Scientist: A lone phenylalanine sits on a strand of this site, near a helix bearing valines and threonines. The target is an Activator of Hsp90 ATPase homologue 1/2-like C-terminal domain-containing protein from Pseudonocardiaceae.

Its sequence is: MTTTSEPLVVEFHVAAPPAHAFEVWTTRIATWWPQSHTISGDPASITMAPAVGGRVVETTHDATTYDWGEVATWAPPTRLGLRLRLFIDRDETSEVDIGFAADDAGTRIRLEQAGLDRLGPAGTPRRARVGAAWVSITTHFVVACEAGWAAQT

The starting 81-residue minibinder is: HHHFDSEEEYREHREIFEDFLRDFFFKHYGEEYSEEALAALSEGEKDEVEKYFRAFVRVLTKDERNQRKFIRLMEFMLGRN

Predicted complex (target, then binder):
């Protein structure tokens, strides 16, 4: 068995304060989340209810909904936890934990995803794709987060 | 390739940038990346590539020297050095 049980980690910095970064990641998720990394490929919206137990839902232009999972930790502006479904037709989730730590130049962001071993033995190639997906997704976040902050200041 | 410590390091950086470009072209233009397609980009399209690649590099690595090597490579390949 490879090291598929280790958490996947993406860590980066944005030139914006934690409250802004948290708002962009949560309230404004639909404005930046790339369509290629959604269930439908062309959502009309993505929403995240702002509380523990809140649902994360993709809604299509014809009003079909896809449940991504739920909010596990809601601690603005410093911490967001998500339980995201691994499969459309099964209950297994992975745990995504996002920390937003202030520094003198903005915010350090650390995304950890645990529980990818629940994909099973056939899931090793999918773990690599998940890693590449997070780098792509967070790249879009960085662009949106910093552009939005620059427009306010 | 005088901004890299070795030819191997250059090839590694170039592979990473070209992987980024394949994804970028597919997602932003619905097109396959090629060197010819890159050369044909308008200045505004090159600005967009640069904006996203700078963000990608910051997500990819915390090493500022390595970030600068990626940026110099991008500028060279976009004809902006």
């Amino acid at each position: 068995m490879t090291t598929t049980s280790e958490p996947l980690v993406v860590e980066f910095h944005v030139a914006a304060p934690p409250a802004h970064a948290f708002e962009v990641w949560t309230t404004r998720i639909a404005t930046w989340w790339p369509q290629s990394h959604t269930i439908s490929g062309d959502p009309a919206s993505i929403t995240m209810a702002p509380a523990v137990g809140g649902r994360v839902v993709e809604t299509t232009h014809d009003a079909t909904t896809y449940d991504w999972g739920e909010v596990a930790t809601w601690a603005p502006p410093t911490r967001l936890g998500l339980r995201l479904r691994l499969f459309i037709d099964r209950d297994e989730t992975s745990e995504v934990d996002i920390g937003f730590a202030a520094d003198d130049a903005g915010t350090r962001i650390r995304l950890e995803q645990a529980g990818l071993d629940r994909l099973g033995p056939a899931g090793t190639p999918r773990r690599a794709r998940v890693g590449a997906a997070w780098v792509s997704i967070t790249t879009h976040f960085v662009v949106a987060c910093e552009a939005g902050w620059a427009a306010q200041t | 390739h005088h901004h890299f410590d070795s030819e191997e390091e250059y090839r590694e950086h170039r592979e990473i940038f070209e992987d980024f470009l394949r994804d970028f072209f597919f997602k932003h233009y619905g097109e396959e990346y090629s060197e010819e397609a890159l050369a044909a980009l308008s200045e505004g399209e090159k600005d967009e590539v640069e904006k996203y690649f700078r963000a990608f590099v910051r997500v990819l690595t915390k090493d500022e020297r390595n970030q600068r090597k990626f940026i110099r490579l991008m500028e060279f390949m976009l004809g902006r050095n």

Colleague: Every structure and binding effect here comes from a prediction model, with nothing measured at the bench.

Scientist: The first round changes the binder's aspartate 23 to serine, alanine 55 to threonine and phenylalanine 56 to threonine. What happens?

Colleague: Predicted affinity decreases sharply, so the start remains the working design. Originally, Asp23 on helix 1 grazes target Ser136, while on helix 3, Ala55 meets target Val142 and Phe56 covers Val135 and Thr139. The variant cannot be placed reliably, and no single substitution can be blamed.

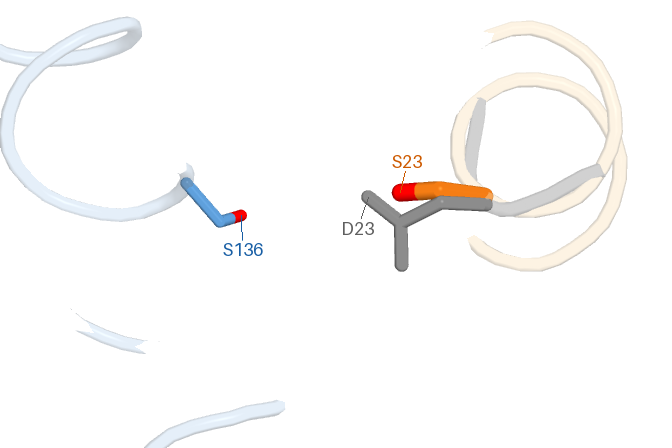
Aspartate 23 to serine is overlaid on the earlier pose near target Ser136, with the old side chain gray, the new orange and the target blue. Dashes in these pictures mark polar contacts in a single prediction; the text follows the consensus of the predictions, so the two can differ.

Scientist: And aspartate 23 to asparagine, phenylalanine 56 to glutamate and arginine 58 to lysine?

Colleague: That is predicted to be severely damaging, again leaving the pose uncertain. Binder Arg58 originally pairs with target Glu146 and hydrogen-bonds to the His13 backbone. Disturbing that, or putting a charge against target Val135, could contribute.

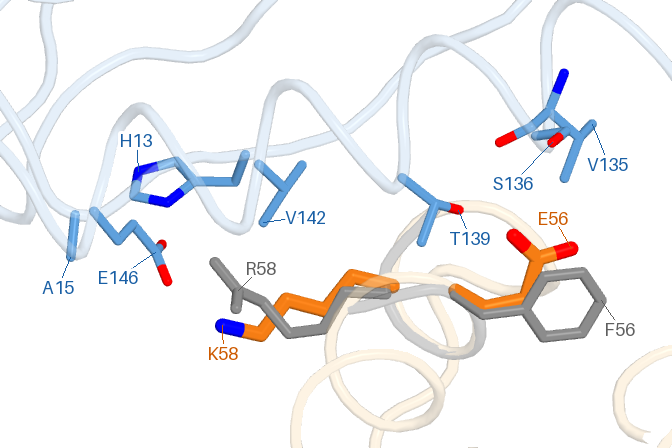
Arginine 58 to lysine and phenylalanine 56 to glutamate are overlaid on the earlier pose near target His13, Val135, Thr139 and Glu146.

Scientist: What about valine 59 to isoleucine?

Colleague: Predicted affinity increases greatly, and this becomes the working design. On helix 3, isoleucine keeps valine's contacts with target Phe12, Val135 and Thr138 and also reaches Thr139. Its extra carbon probably fills the space between strand and helix better. Binder Lys62 gains a hydrogen bond to target Glu11's backbone, though binder Ala55 and Arg58 lose their contacts.

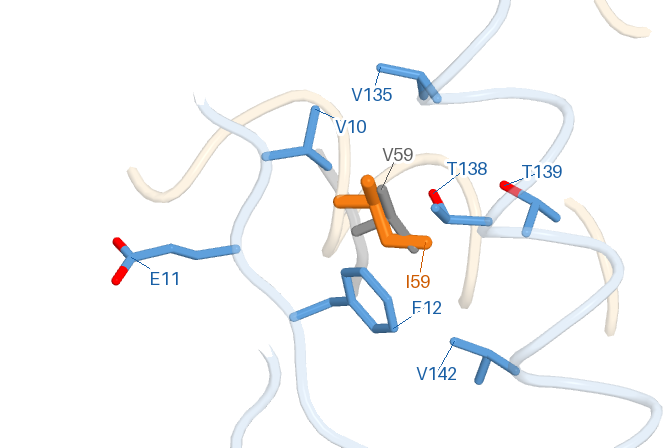
Valine 59 to isoleucine is shown with target Phe12, Val135, Thr138 and Thr139.

Scientist: Next, phenylalanine 26 to arginine, lysine 27 to threonine and lysine 62 to arginine?

Colleague: Together they are predicted to be beneficial, and all carry forward. On helix 1, Arg26 bonds through its backbone to target Gln35, which phenylalanine only brushes. Thr27 trades lysine's contact with target His140 for packing against Pro34 and a hydrogen bond to Ser36. Binder His28 now bonds to target His140, while Arg62, in a binder loop, loses the Glu11 bond. A closer fit to the target's loop may explain the gain.

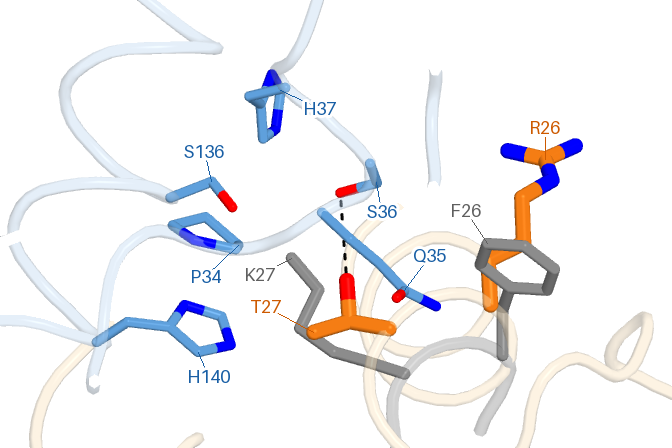
Lysine 27 to threonine and phenylalanine 26 to arginine appear beside target Pro34, Gln35, Ser36 and His140.

Scientist: How about threonine 27 to aspartate, arginine 62 to lysine and arginine 72 to alanine?

Colleague: The set is predicted to be neutral, so the working design stands. Asp27 keeps threonine's contacts and adds a bond to target Ser36's backbone, Lys62 regains target Glu11, and position 72 stays uninvolved. Binder Asp23, however, loses hydrogen bonds to target Ser36, His37 and Ser136, perhaps offsetting those gains.

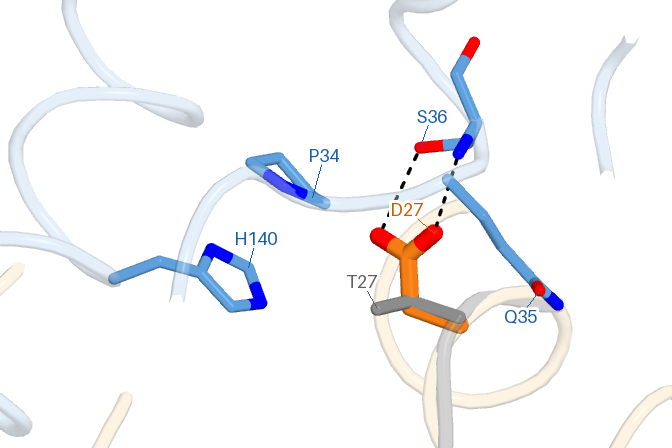
Threonine 27 to aspartate is drawn with target Pro34 and Ser36.

Scientist: And arginine 26 to phenylalanine alone?

Colleague: Predicted affinity is about unchanged, and arginine stays. Phenylalanine rests against target Gln35 and Ser36 and keeps the backbone bond to Gln35, which needs no particular side chain.

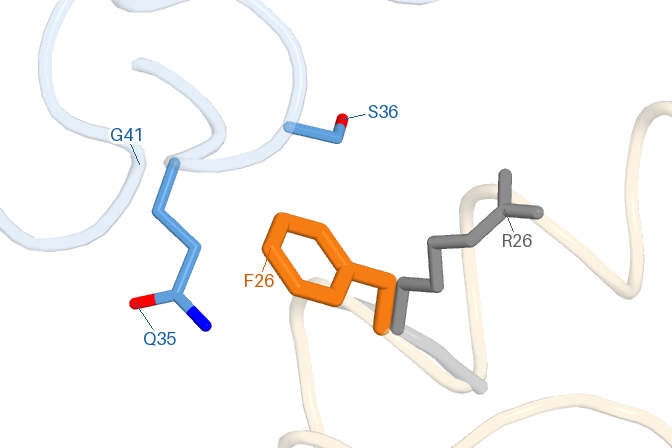
Arginine 26 to phenylalanine appears near target Gln35 and Ser36.

Scientist: What does tyrosine 52 to arginine do?

Colleague: It is expected to hurt badly. From helix 3, Tyr52 lies across target Thr139, His140 and Val143, whereas arginine keeps only Val143. Binder Thr27 and His28 also lose hydrogen bonds. A flexible, charged chain seems a poor replacement for the ring.

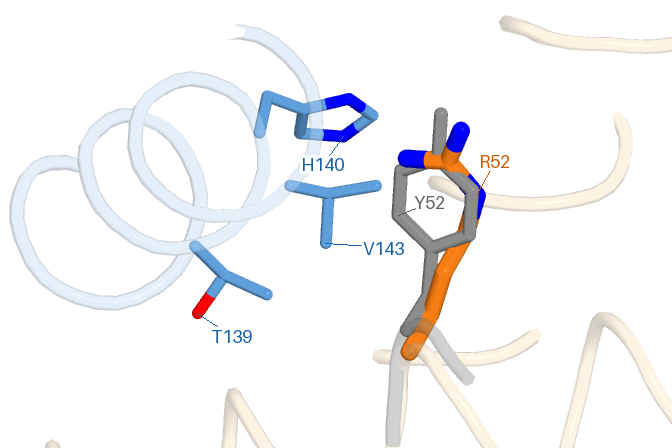
Tyrosine 52 to arginine is shown against target Thr139, His140 and Val143.

Scientist: And tyrosine 52 to serine?

Colleague: That variant is less likely to bind, by the model. Serine only skims target Thr139 and Val143, presumably being too short to cover them, and binder Thr27 loses its hold on target Pro34 and Ser36.

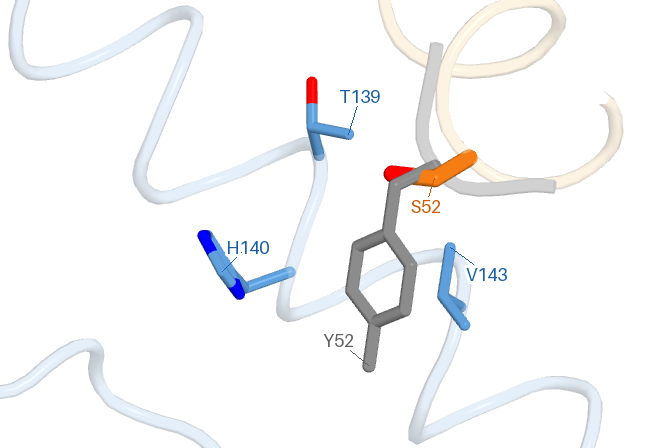
Tyrosine 52 to serine is drawn beside target Thr139, His140 and Val143.

Scientist: What of arginine 62 to lysine by itself?

Colleague: It is predicted to be tolerated, without gain, and is not kept. Lysine bonds to the backbone of target Glu11, which arginine hardly reaches, so that bond appears to count for little.

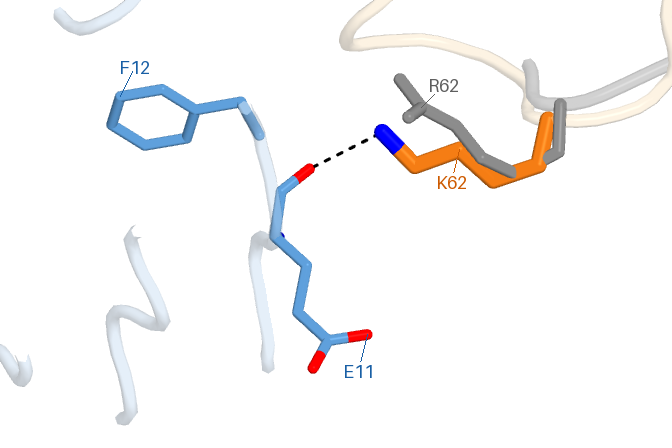
Arginine 62 to lysine appears with target Glu11 and Phe12.

Scientist: And arginine 72 to alanine by itself?

Colleague: Binding is expected to stay much the same, and arginine remains. Neither residue at this helix 4 position makes lasting contact with the target.

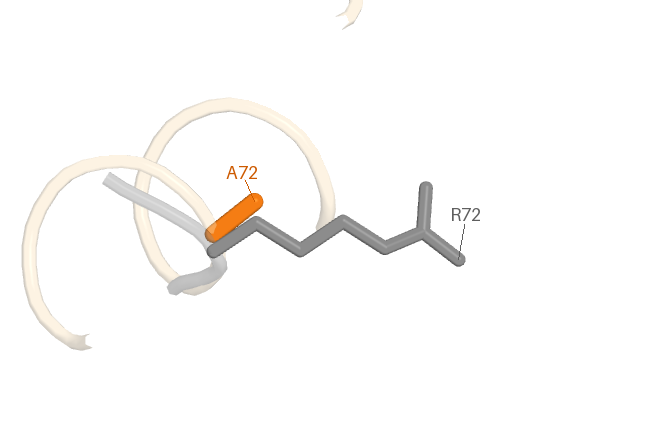
Arginine 72 to alanine is shown, with no target residue near enough to draw.

Scientist: How does tyrosine 52 to leucine fare?

Colleague: It is predicted to be deleterious. Leucine touches the same target residues, so its own contacts don't explain the drop. Binder Asp23 and His28 lose bonds to target Ser36 and His140 respectively, suggesting that the ring helps seat helix 1.

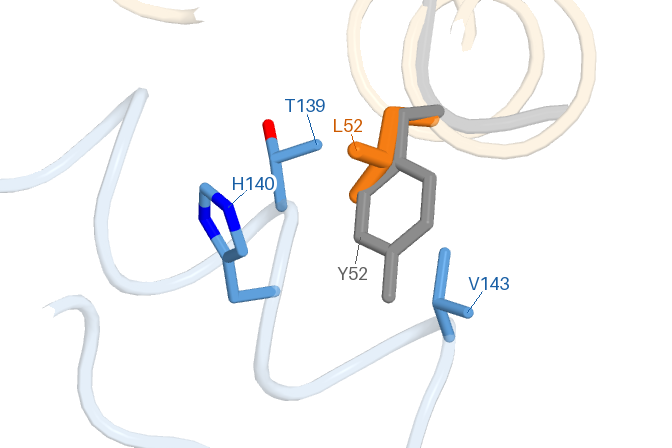
Tyrosine 52 to leucine is shown with target Thr139, His140 and Val143.

Scientist: Now threonine 27 to serine, histidine 28 to threonine and isoleucine 59 to histidine?

Colleague: Predicted affinity decreases steeply. Ser27 and Thr28 lose the hydrogen bonds to target Ser36 and His140. His59 bonds to target Thr138 but gives up Thr139 and puts a polar ring against Phe12. Any of these could be responsible.

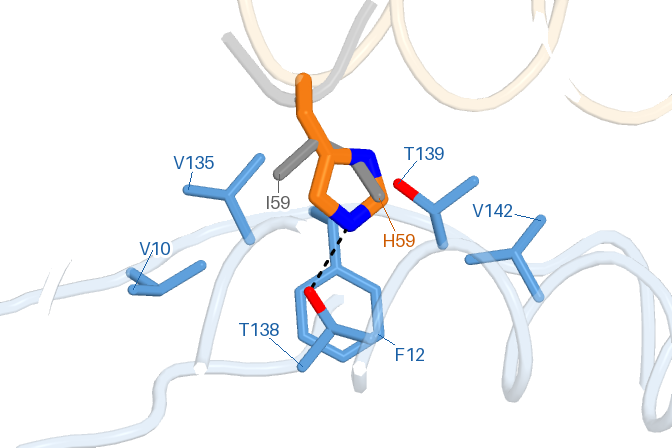
Isoleucine 59 to histidine appears among target Phe12, Val135, Thr138 and Thr139.

Scientist: What about phenylalanine 56 to tyrosine?

Colleague: This round is predicted to be neutral, leaving the working design unchanged. Both rings cover target Val135 and Thr139. Binder Arg58 recovers its links to target His13 and Glu146 without evident benefit.

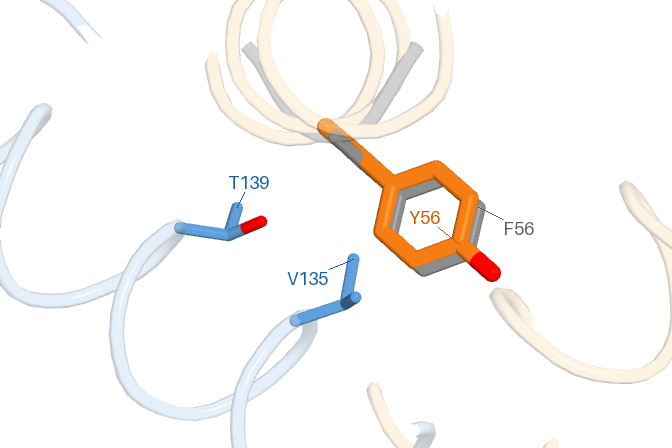
Phenylalanine 56 to tyrosine is drawn against target Val135 and Thr139.

Scientist: And tyrosine 52 to methionine, isoleucine 59 to valine and leucine 60 to tryptophan?

Colleague: The combination is expected to hurt. Met52 keeps tyrosine's partners, Val59 loses target Thr139, and Trp60, like leucine, only grazes target Val135. Earlier rounds cast suspicion on positions 52 and 59, though neither is isolated here.

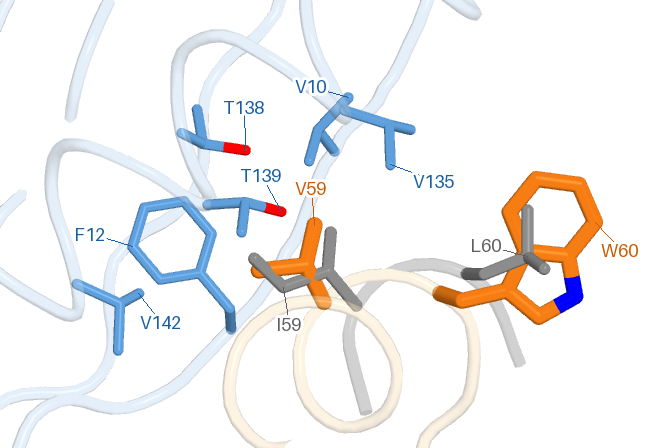
Isoleucine 59 to valine and leucine 60 to tryptophan appear near target Phe12, Val135 and Thr139.

Scientist: How about aspartate 23 to tyrosine, histidine 28 to glycine and leucine 60 to tryptophan?

Colleague: By the model, binding becomes less likely. Asp23 hydrogen-bonds to target Ser36, His37 and Ser136, while tyrosine bonds to Ser36 and His140 and leans on Ser136. Gly28 loses target His140, Trp60 finds no steady partner, and binder Thr27 loses its loop contacts. Disrupting this polar network is a plausible cause.

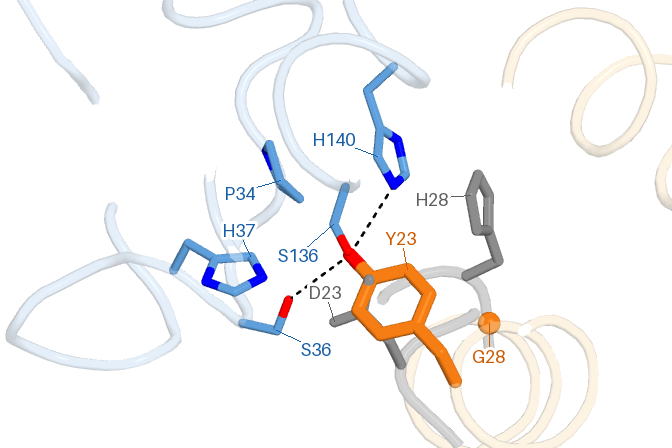
Aspartate 23 to tyrosine and histidine 28 to glycine are shown with target Ser36, His37, Ser136 and His140.

Scientist: And phenylalanine 56 to glutamine?

Colleague: It is predicted to be advantageous and enters the working design. Glutamine still lies against target Val135 and Thr139 and adds a hydrogen bond to Thr139, so a neutral amide may suit this partly polar patch. Binder Arg58 regains target His13 and Glu146, as it also does with Tyr56, and binder Ile59 loses target Val135.

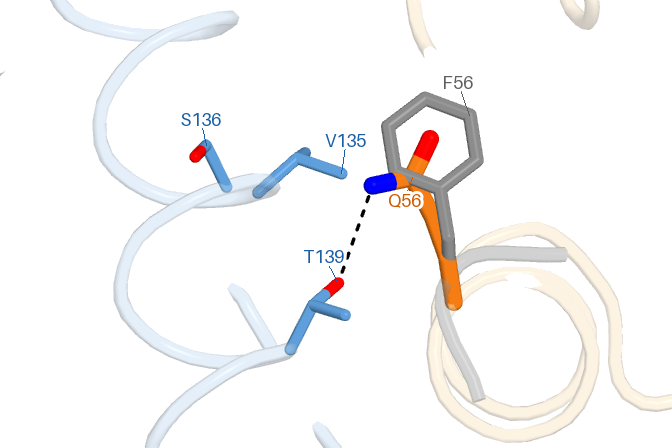
Phenylalanine 56 to glutamine appears beside target Val135, Ser136 and Thr139.

Scientist: Which design comes out best overall?

Colleague: That one, with predicted affinity far above the start's and a confidently modelled interface. It carries Arg26, Thr27, Gln56, Ile59 and Arg62.

Its sequence is: HHHFDSEEEYREHREIFEDFLRDFFRTHYGEEYSEEALAALSEGEKDEVEKYFRAQVRILTRDERNQRKFIRLMEFMLGRN

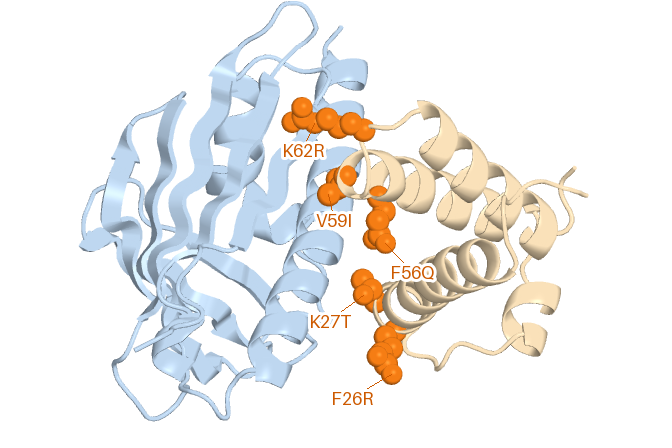
The whole final complex shows the target in pale blue, the binder in pale orange and side chains differing from the start as orange spheres.

Scientist: So what does this target want from a binder?

Colleague: On binder helix 3, the predictions favor isoleucine at 59 against target Phe12, tyrosine's ring at 52 across target Thr139, His140 and Val143, and glutamine at 56 to both pack and hydrogen-bond. On helix 1, they favor polar Asp23, Thr27 and His28 facing the target's Ser36 loop and His140, though that evidence comes from combined substitutions. Binder positions 26, 62 and 72 tolerate the alternatives tried.

They disfavor arginine, serine or leucine at 52 and the shorter valine at 59. Histidine at 59 and glutamate or threonine at 56 are also suspect, though none is tested alone.